# Tuning a minibinder against a Pseudomonas glutathione S-transferase family protein

This site poses a mixed chemical problem. It offers the edge of a strand, which calls for backbone hydrogen bonds, beside helices whose nonpolar surfaces are bordered by arginines. A 64-residue minibinder meets it by pairing its third strand with that edge and laying its helix across the helical surface.

The target, a Pseudomonas protein of the glutathione S-transferase family: MALNPAGKVPTLVDHTSTPPLVINQSNAIIQFADAKAPGRLAPAHSGPKRDRVLDRYFFFVTDVIGPSHAAFFLRQAGLIDAATVIDQRVIEQLVYAERFLTGDFMAGDQFSMADISAFTIAASIHDRLDWAVLSRLSRWFDAIEARPAVQRGLKAFQNH

The starting binder: MKLFLDFEKTPDEYIFRVSSPDGKFNIELIGQRPKDKKDKEKQKLYIQDAKSVYILFEEIKDQE

The predicted pose of the binder on its target:
Amino acid sequence: MALNPAGKVPTLVDHTSTPPLVINQSNAIIQFADAKAPGRLAPAHSGPKRDRVLDRYFFFVTDVIGPSHAAFFLRQAGLIDAATVIDQRVIEQLVYAERFLTGDFMAGDQFSMADISAFTIAASIHDRLDWAVLSRLSRWFDAIEARPAVQRGLKAFQNH
Amino acid sequence: MKLFLDFEKTPDEYIFRVSSPDGKFNIELIGQRPKDKKDKEKQKLYIQDAKSVYILFEEIKDQE
């Protein structure tokens, strides 16, 4: 049985459903978890603070991560100049996010799903960023990376 | 939150299991391990998304 015909990782299988629910989109998996653990990844109730979390979360998903995937496929097709244009835009959008960091986190004064999406793309392109001129983003990245949960997640993927 | 987390790496798959005593969570997160170079480069594209989902559940566990 093909659980993930697109070949994307991860595939979620939810055994609390009969038959089991299969979710193949990472962003849908995050929403699934938010619904089951309210208040942990975003404010539990509708309102401006929750709206800000979703606004910042989807900025990283649609304006940074999505285009980064497009650039990969352009390079795979041999369209290197086009991929480079998109790669530069990805960098510019992540640099723009420095202005979100008026405090410690991407969507305000509390850790949220927006920090998770931002951290994963920032980590993915870490070597392409000029961290010396990004003092807010650099401080934020080090703080997110140092979180025990982040460390455990990163170690799970280390080479064996 | 009370979550039981288990991460398994077999030759073919990454399997991350999340369950809770109250039955609210009973899930598997499954990713395929690459077999060749082309698969490895494709997996690099998606591996950060996979990390974010695993980190997400570790964060839920750490928060009260």
């Amino acid at each position: 049985m093909a659980l993930n015909p697109a070949g994307k990782v991860p595939t979620l299988v939810d055994h609390t459903s009969t038959p089991p629910l299969v979710i193949n989109q990472s962003n849908a998996i995050i929403q699934f978890a938010d619904a089951k653990a309210p208040g942990r990844l975003a404010p539990a109730h509708s309102g401006p603070k929750r709206d800000r979390v979703l606004d910042r979360y989807f900025f990283f998903v649609t304006d940074v991560i999505g285009p980064s995937h497009a650039a990969f496929f352009l390079r795979q097709a041999g369209l290197i100049d086009a991929a480079t244009v998109i790669d530069q835009r990805v960098i510019e959008q992540l640099v723009y996010a420095e202005r979100f960091l008026t405090g410690d986190f991407m969507a305000g004064d509390q850790f949220s799903m927006a920090d998770i999406s931002a951290f994963t793309i920032a980590a993915s392109i870490h070597d392409r960023l000029d961290w010396a001129v990004l003092s807010r983003l650099s401080r934020w990245f080090d703080a997110i990376e140092a979180r025990p949960a982040v460390q455990r997640g990163l170690k799970a993927f280390q080479n064996h | 939150m009370k979550l039981f987390l288990d991460f398994e790496k077999t030759p073919d798959e990454y399997i991350f299991r999340v369950s809770s005593p109250d039955g609210k969570f009973n899930i598997e997160l499954i990713g395929q391990r690459p077999k060749d170079k082309k698969d490895k480069e494709k997996q690099k594209l998606y591996i950060q998304d996979a990390k974010s989902v695993y980190i997400l559940f570790e964060e839920i566990k750490d928060q009260e």

All structures and effects of swaps are inferred from computer modelling, not measured. Target residues are labelled as such, and all others belong to the binder.

## Trial 1: K9Y, K42F, I60M

K9, in the first strand, hydrogen-bonds to the backbone of target Q158. In the helix, K42 grazes target F72, and I60 rests on target A37, R40 and L41. With these swaps, the binder is predicted to bind about equally well, so the start remains the running best.

Y9 trades the hydrogen bond for packing on target H160, F42 meets target F72 and F73, and M60 loses target A37. Gains and losses may cancel.

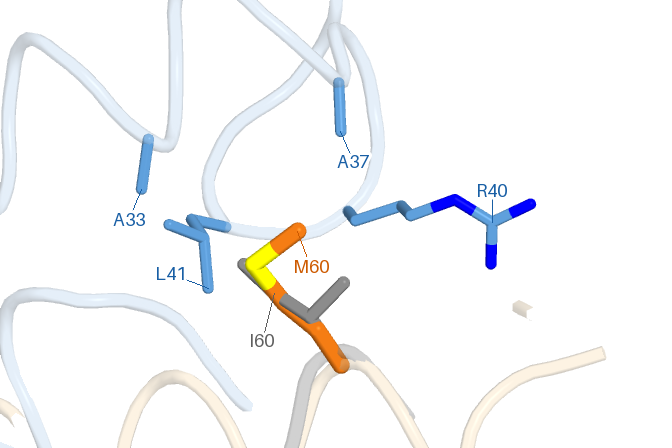
I60M beside target A33, A37, R40 and L41, with the old side chain gray, the new one orange and target residues blue. The close-ups each come from a single predicted structure, whose polar contacts are dashed; the description keeps to bonds found in a majority of the models.

## Trial 2: E64Q

The terminal E64 hydrogen-bonds through its backbone to target R40. The variant's computed binding is on par with the running best's, and the swap is dropped. Q64 keeps the bond, suggesting that the charge is dispensable.

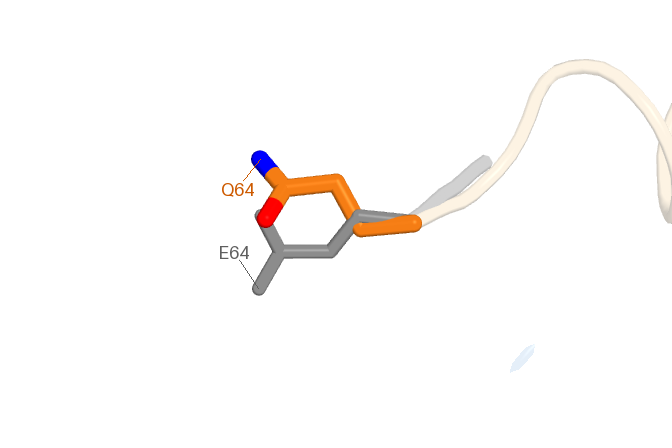
E64Q, with no target residue near enough to be drawn.

## Trial 3: A50M

A50, in the helix, touches target V9 and F157. Benchmarked against the running best, this variant ranks higher for predicted binding and takes its place.

M50 lies against target P10 and F157, and binder F7 and Y14 now also reach that phenylalanine. The long, flexible, nonpolar methionine probably fills space that alanine leaves open, completing a hydrophobic cluster around the ring.

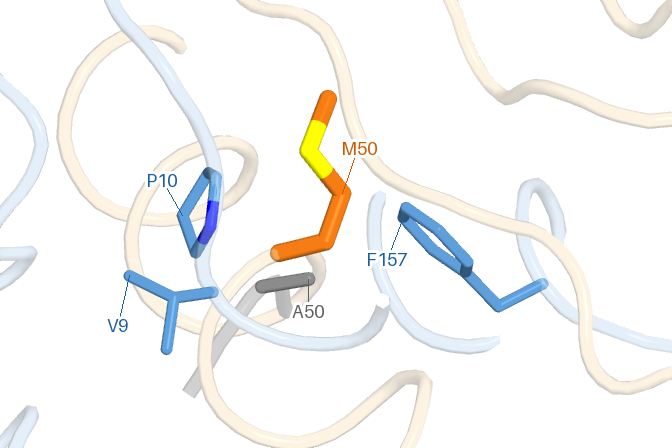
A50M with target V9, P10 and F157.

## Trial 4: Q43F, V53R, F57A

Along the helix, Q43 brushes target H160, V53 sits on target P10 and I29, and F57 covers target A33. Modelled affinity is far lower than the running best's, and the set is discarded.

F43 finds target K8, R53 lies against target S26 and I29, and A57 has no stable contact. Putting a charge on a largely nonpolar patch and removing a ring could both be costly.

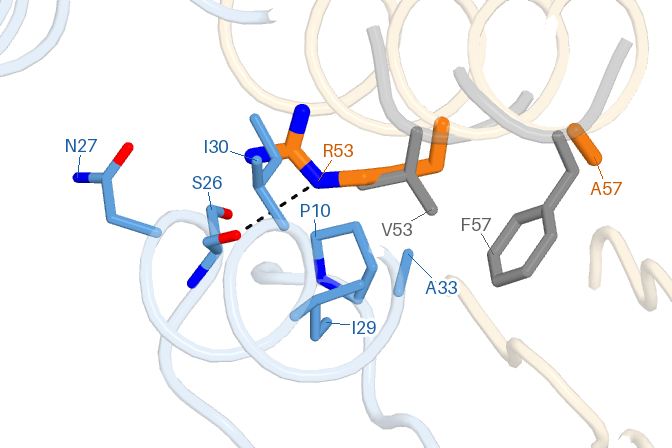
V53R and F57A near target P10, S26, I29 and A33.

## Trial 5: M1G, I47E, Q48K

The terminal M1 touches target A37. In the helix, I47 contacts target F157, while Q48 hydrogen-bonds to target H69 and leans on target T120. After these swaps the binder is expected to bind about as well, so the running best stays.

G1 lets go, but E47 and K48 keep their predecessors' contacts. These positions seem to have room for charged groups.

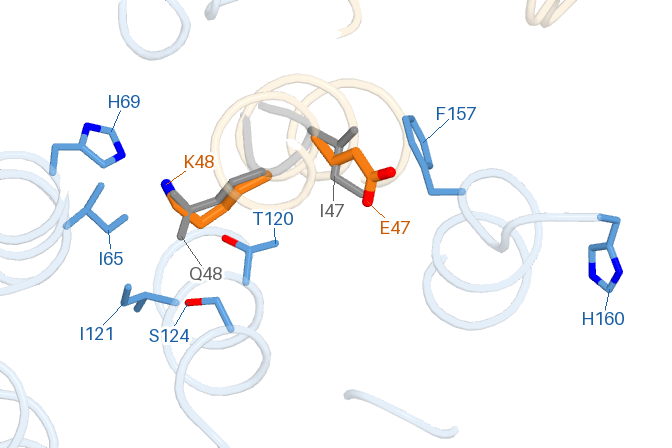
Q48K and I47E among target H69, T120, S124 and F157.

## Trial 6: I27T, Y46L, K51W

I27, in the third strand, touches target L12, D14 and F32. In the helix, Y46 skims target K8, and K51 lies on target F157. This variant's predicted binding is weaker than the running best's, and it is set aside.

T27 keeps the same partners, L46 meets target K8, V9 and P10, and W51 spreads over target T120, A123, L154 and F157, hydrogen-bonding to the backbone of target G153. The added contacts do not explain the decline, though tryptophan may crowd the site.

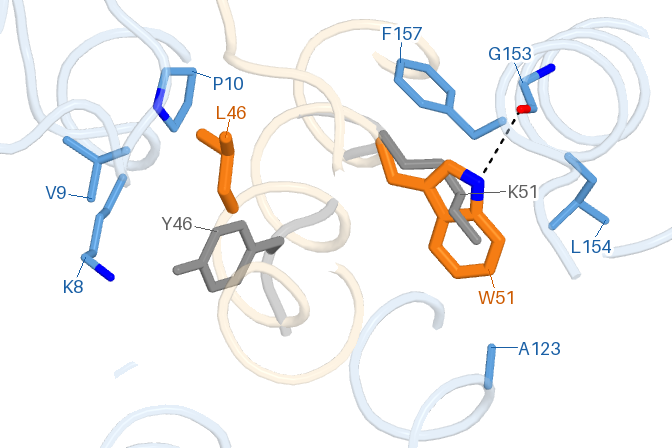
K51W and Y46L with target K8, V9, P10, A123, L154 and F157.

## Trial 7: K42L

K42 now rests against target F72. The leucine variant ranks level with the running best for predicted binding and is not kept. L42 touches the same ring, so lysine's carbon chain may already supply enough nonpolar surface.

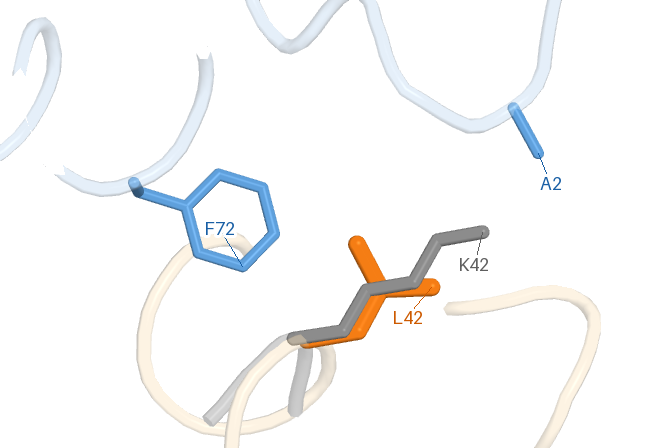
K42L beside target A2 and F72.

## Trial 8: F57L, E58D, I60V

Late in the helix, F57 covers target A33, E58 forms a salt bridge with target R152, and I60 contacts target A37, R40 and L41. Computed affinity appears lower, so the running best stands.

L57 hardly reaches target A33, D58 keeps the salt bridge but stops packing against the arginine, and V60 loses target R40. Each side chain shrinks, plausibly loosening this end of the helix.

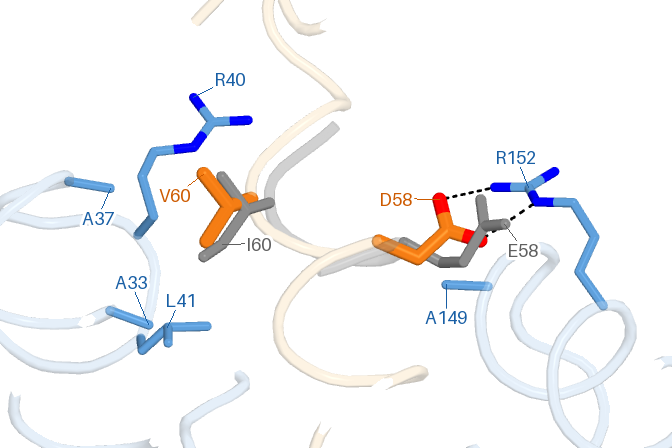
I60V and E58D with target A37, R40, L41, A149 and R152.

## Trial 9: N26D, E41G, S52A

Strand residue N26 pairs backbone to backbone with target H15. In the helix, E41 touches target F72 and forms a salt bridge with target R75, while S52 hydrogen-bonds to target T120. With all three swapped, the binder should bind about equally well by prediction, and the running best is unchanged.

D26 preserves the pairing, G41 gives up the salt bridge, and A52 still packs against target T120. Neither lost polar interaction looks essential.

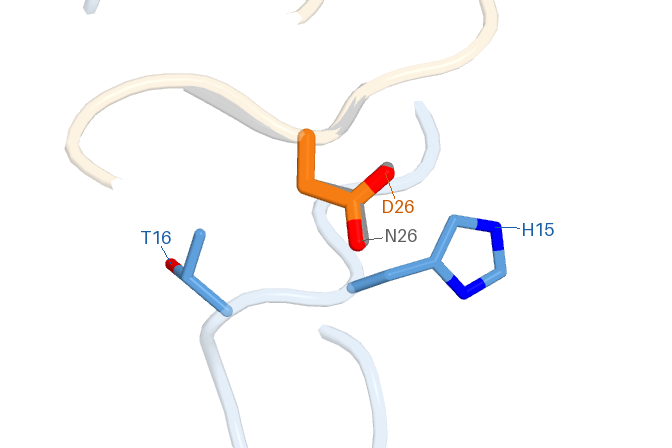
N26D next to target H15 and T16.

## Trial 10: Y46A

Y46 makes only glancing contact with target K8. The alanine variant's modelled binding roughly matches that of the running best, which stays. A46 sits against the same lysine, so the ring probably contributes little.

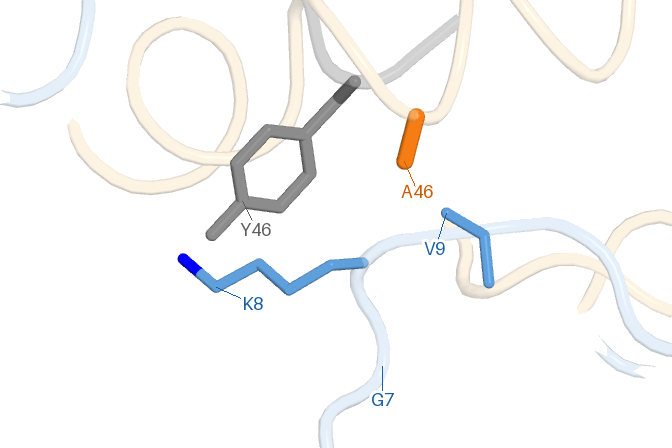
Y46A near target G7, K8 and V9.

## Trial 11: F25M, L56Y, D62E

F25, in the third strand, spans target F32, A33, K36 and A37. In the helix, L56 nestles among target I30, L41 and I116, and D62 pairs with target R152. Against the running best, this variant ranks lower for predicted binding and is dropped.

M25 retains only target K36, Y56 adds target A33 and M113, and E62 keeps the salt bridge. Lost aromatic coverage or a bulky, hydroxyl-bearing ring in a nonpolar pocket could be responsible.

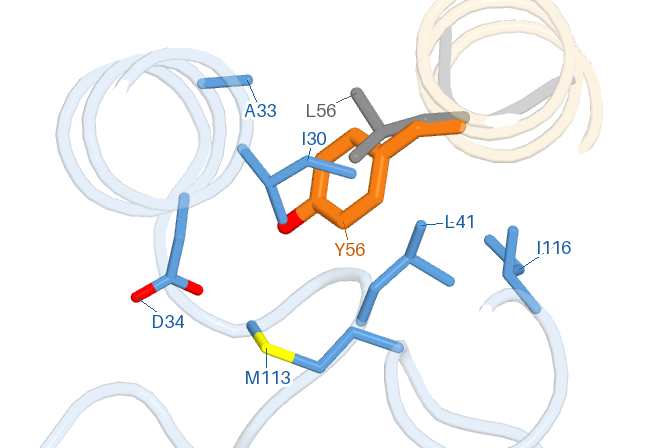
L56Y among target I30, A33, L41, M113 and I116.

## Trial 12: D49A

Helix residue D49 hydrogen-bonds to target S26. The variant's predicted affinity seems about the same, and the swap is not adopted. A49 touches target P10 instead. The hydrogen bond may only just repay the cost of stripping water from the carboxylate.

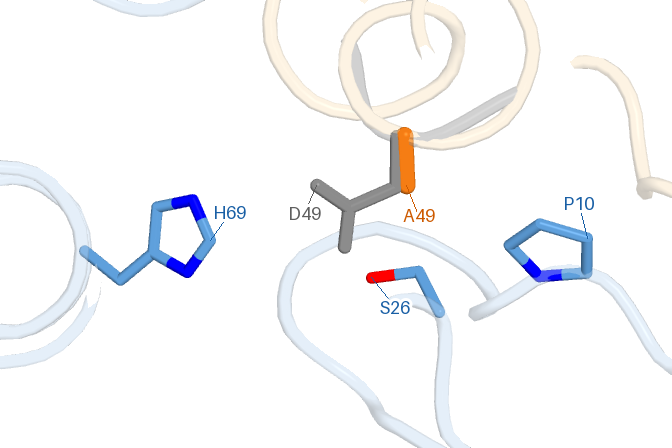
D49A with target P10, S26 and H69.

## Trial 13: F57T

F57 lays its ring over target A33. With threonine here, the binder is predicted to bind far worse, so phenylalanine stays.

T57 makes no lasting target contact, and binder F25 loses target F32 and A33. The tiny target alanine probably leaves a hollow that needs a large nonpolar partner. This single swap fits the declines in the sets containing F57A and F57L.

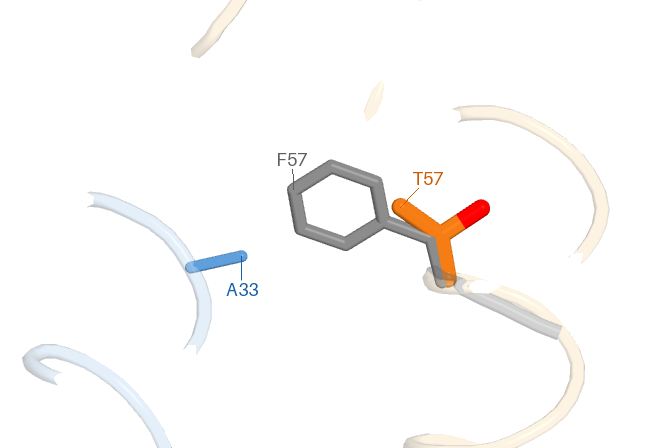
F57T opposite target A33.

## Trial 14: L45F

L45, in the helix, contacts target K8, H69 and F72. Computed binding for the phenylalanine variant is on par with the running best, which is retained. F45 adds target F73, but leucine apparently covers this patch well enough.

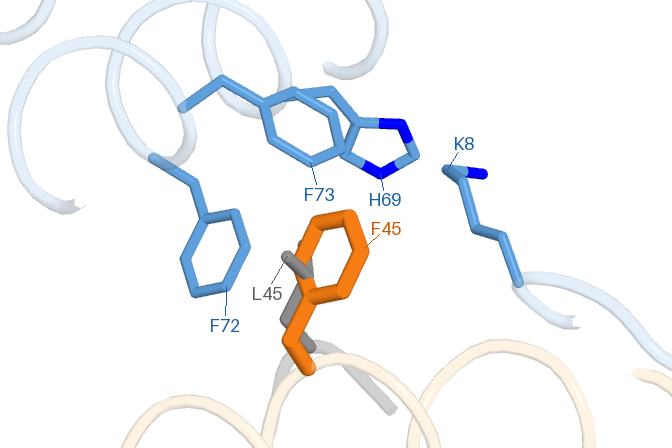
L45F with target K8, H69, F72 and F73.

## Trial 15: E64I

E64 holds target R40 through a backbone hydrogen bond. The isoleucine variant ranks below the running best for predicted binding and is discarded.

I64 scarcely reaches the arginine, and binder Q63 takes over the bond. Binder F25 also loses contacts, but the same losses pass without penalty in trial 5. Since glutamine is tolerated, this terminus may prefer a polar side chain.

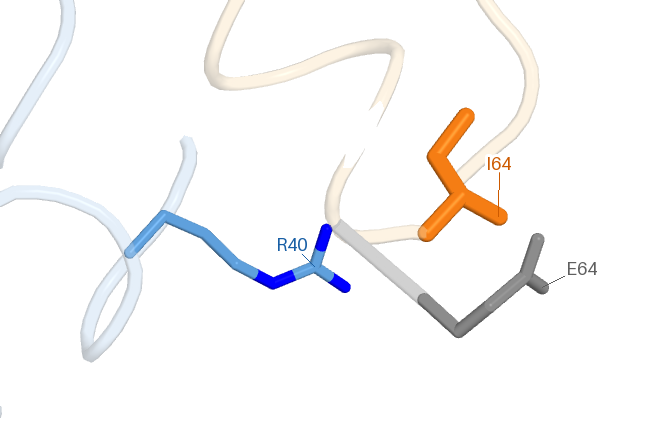
E64I beside target R40.

## Trial 16: Y14L, E59W, I60W

Y14, in the second strand, touches target F157. In the helix, E59 lies on target F111 and A149 and forms a salt bridge with target R147, while I60 contacts target A37, R40 and L41. Modelled affinity is far lower, and none of these swaps is kept.

L14 still meets target F157. W59 loses the salt bridge, and both tryptophans press on target L41. The lost charge pairing and crowding are plausible causes that this trial cannot separate.

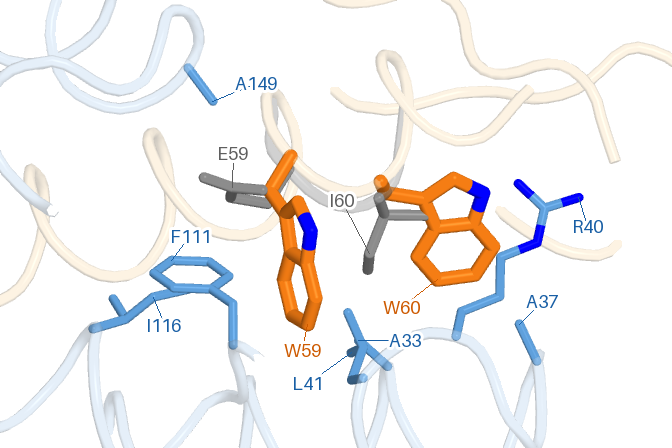
E59W and I60W among target A33, A37, R40, L41, F111 and I116.

## Trial 17: Q32F, E58K, D62N

Strand residue Q32 touches target G7, while E58 and D62 both form salt bridges with target R152. With these swaps, the binder is expected to bind worse, so the running best holds.

F32 in the binder keeps the glycine contact. K58 puts a positive charge beside the arginine, and N62 is barely in contact. Replacing attraction with repulsion is the likeliest cause.

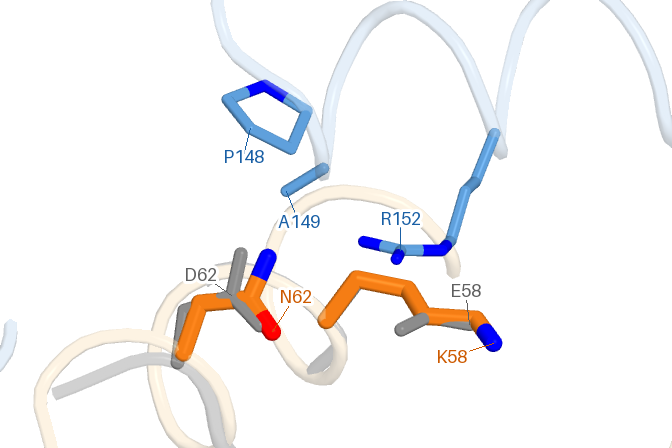
E58K and D62N near target P148, A149 and R152.

## Trial 18: I27A, L29V, S52A

In the third strand, I27 contacts target L12, D14 and F32, and L29 contacts target L12 and I29. In the helix, S52 hydrogen-bonds to target T120. This variant's predicted binding is stronger, and it becomes the running best.

Of their target partners, A27 and V29 keep only L12, and A52 packs on target T120 without the hydrogen bond. Binder E28, K51 and V53 gain contacts with target V13, L154 and S26, respectively. Smaller side chains may let the binder settle more closely, and valine suits strands as alanine suits helices. No swap can be credited alone, and both S52A and a smaller residue 27 appear earlier in sets that bring no gain.

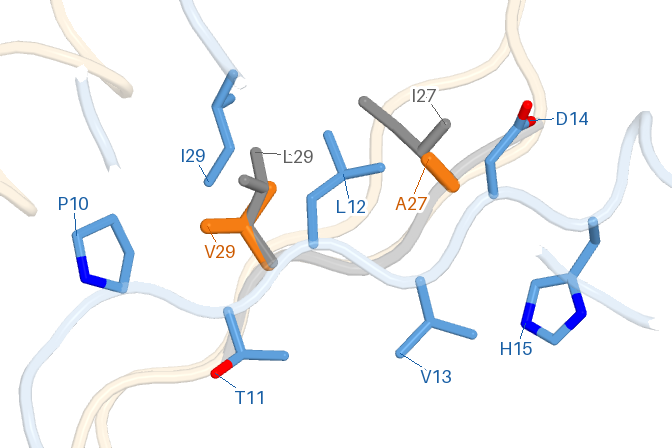
I27A and L29V alongside target T11, L12, V13, D14 and I29.

## The final design

The best design overall carries I27A, L29V, A50M and S52A, and its predicted binding is far better than the start's.

Its sequence: MKLFLDFEKTPDEYIFRVSSPDGKFNAEVIGQRPKDKKDKEKQKLYIQDMKAVYILFEEIKDQE

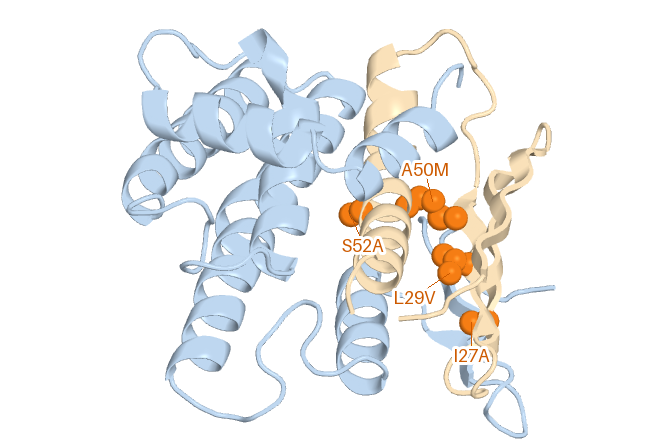
The final complex, with the target pale blue, the binder pale orange and the side chains that differ from the start as orange spheres.

## What this target wants

The predictions favor a strand whose backbone at binder positions 26, 28 and 30 pairs with target H15, V13 and T11. Small nonpolar residues at 27 and 29 do well together with alanine at 52. The clearest single preferences are methionine at 50, against target P10 and F157, and phenylalanine at 57, over target A33.

Combined swaps suggest, less firmly, keeping an aromatic at 25, medium-sized nonpolar residues at 53, 56 and 60, and acids at 58, 59 and 62, facing target R152 and R147. Positions 42, 45, 46 and 49 look tolerant.

The models argue against shrinking residue 57 or placing isoleucine at 64, and probably against a positive charge at 53 or 58 and tryptophan at 51, 59 or 60. Extra contacts alone do not reliably improve predicted binding.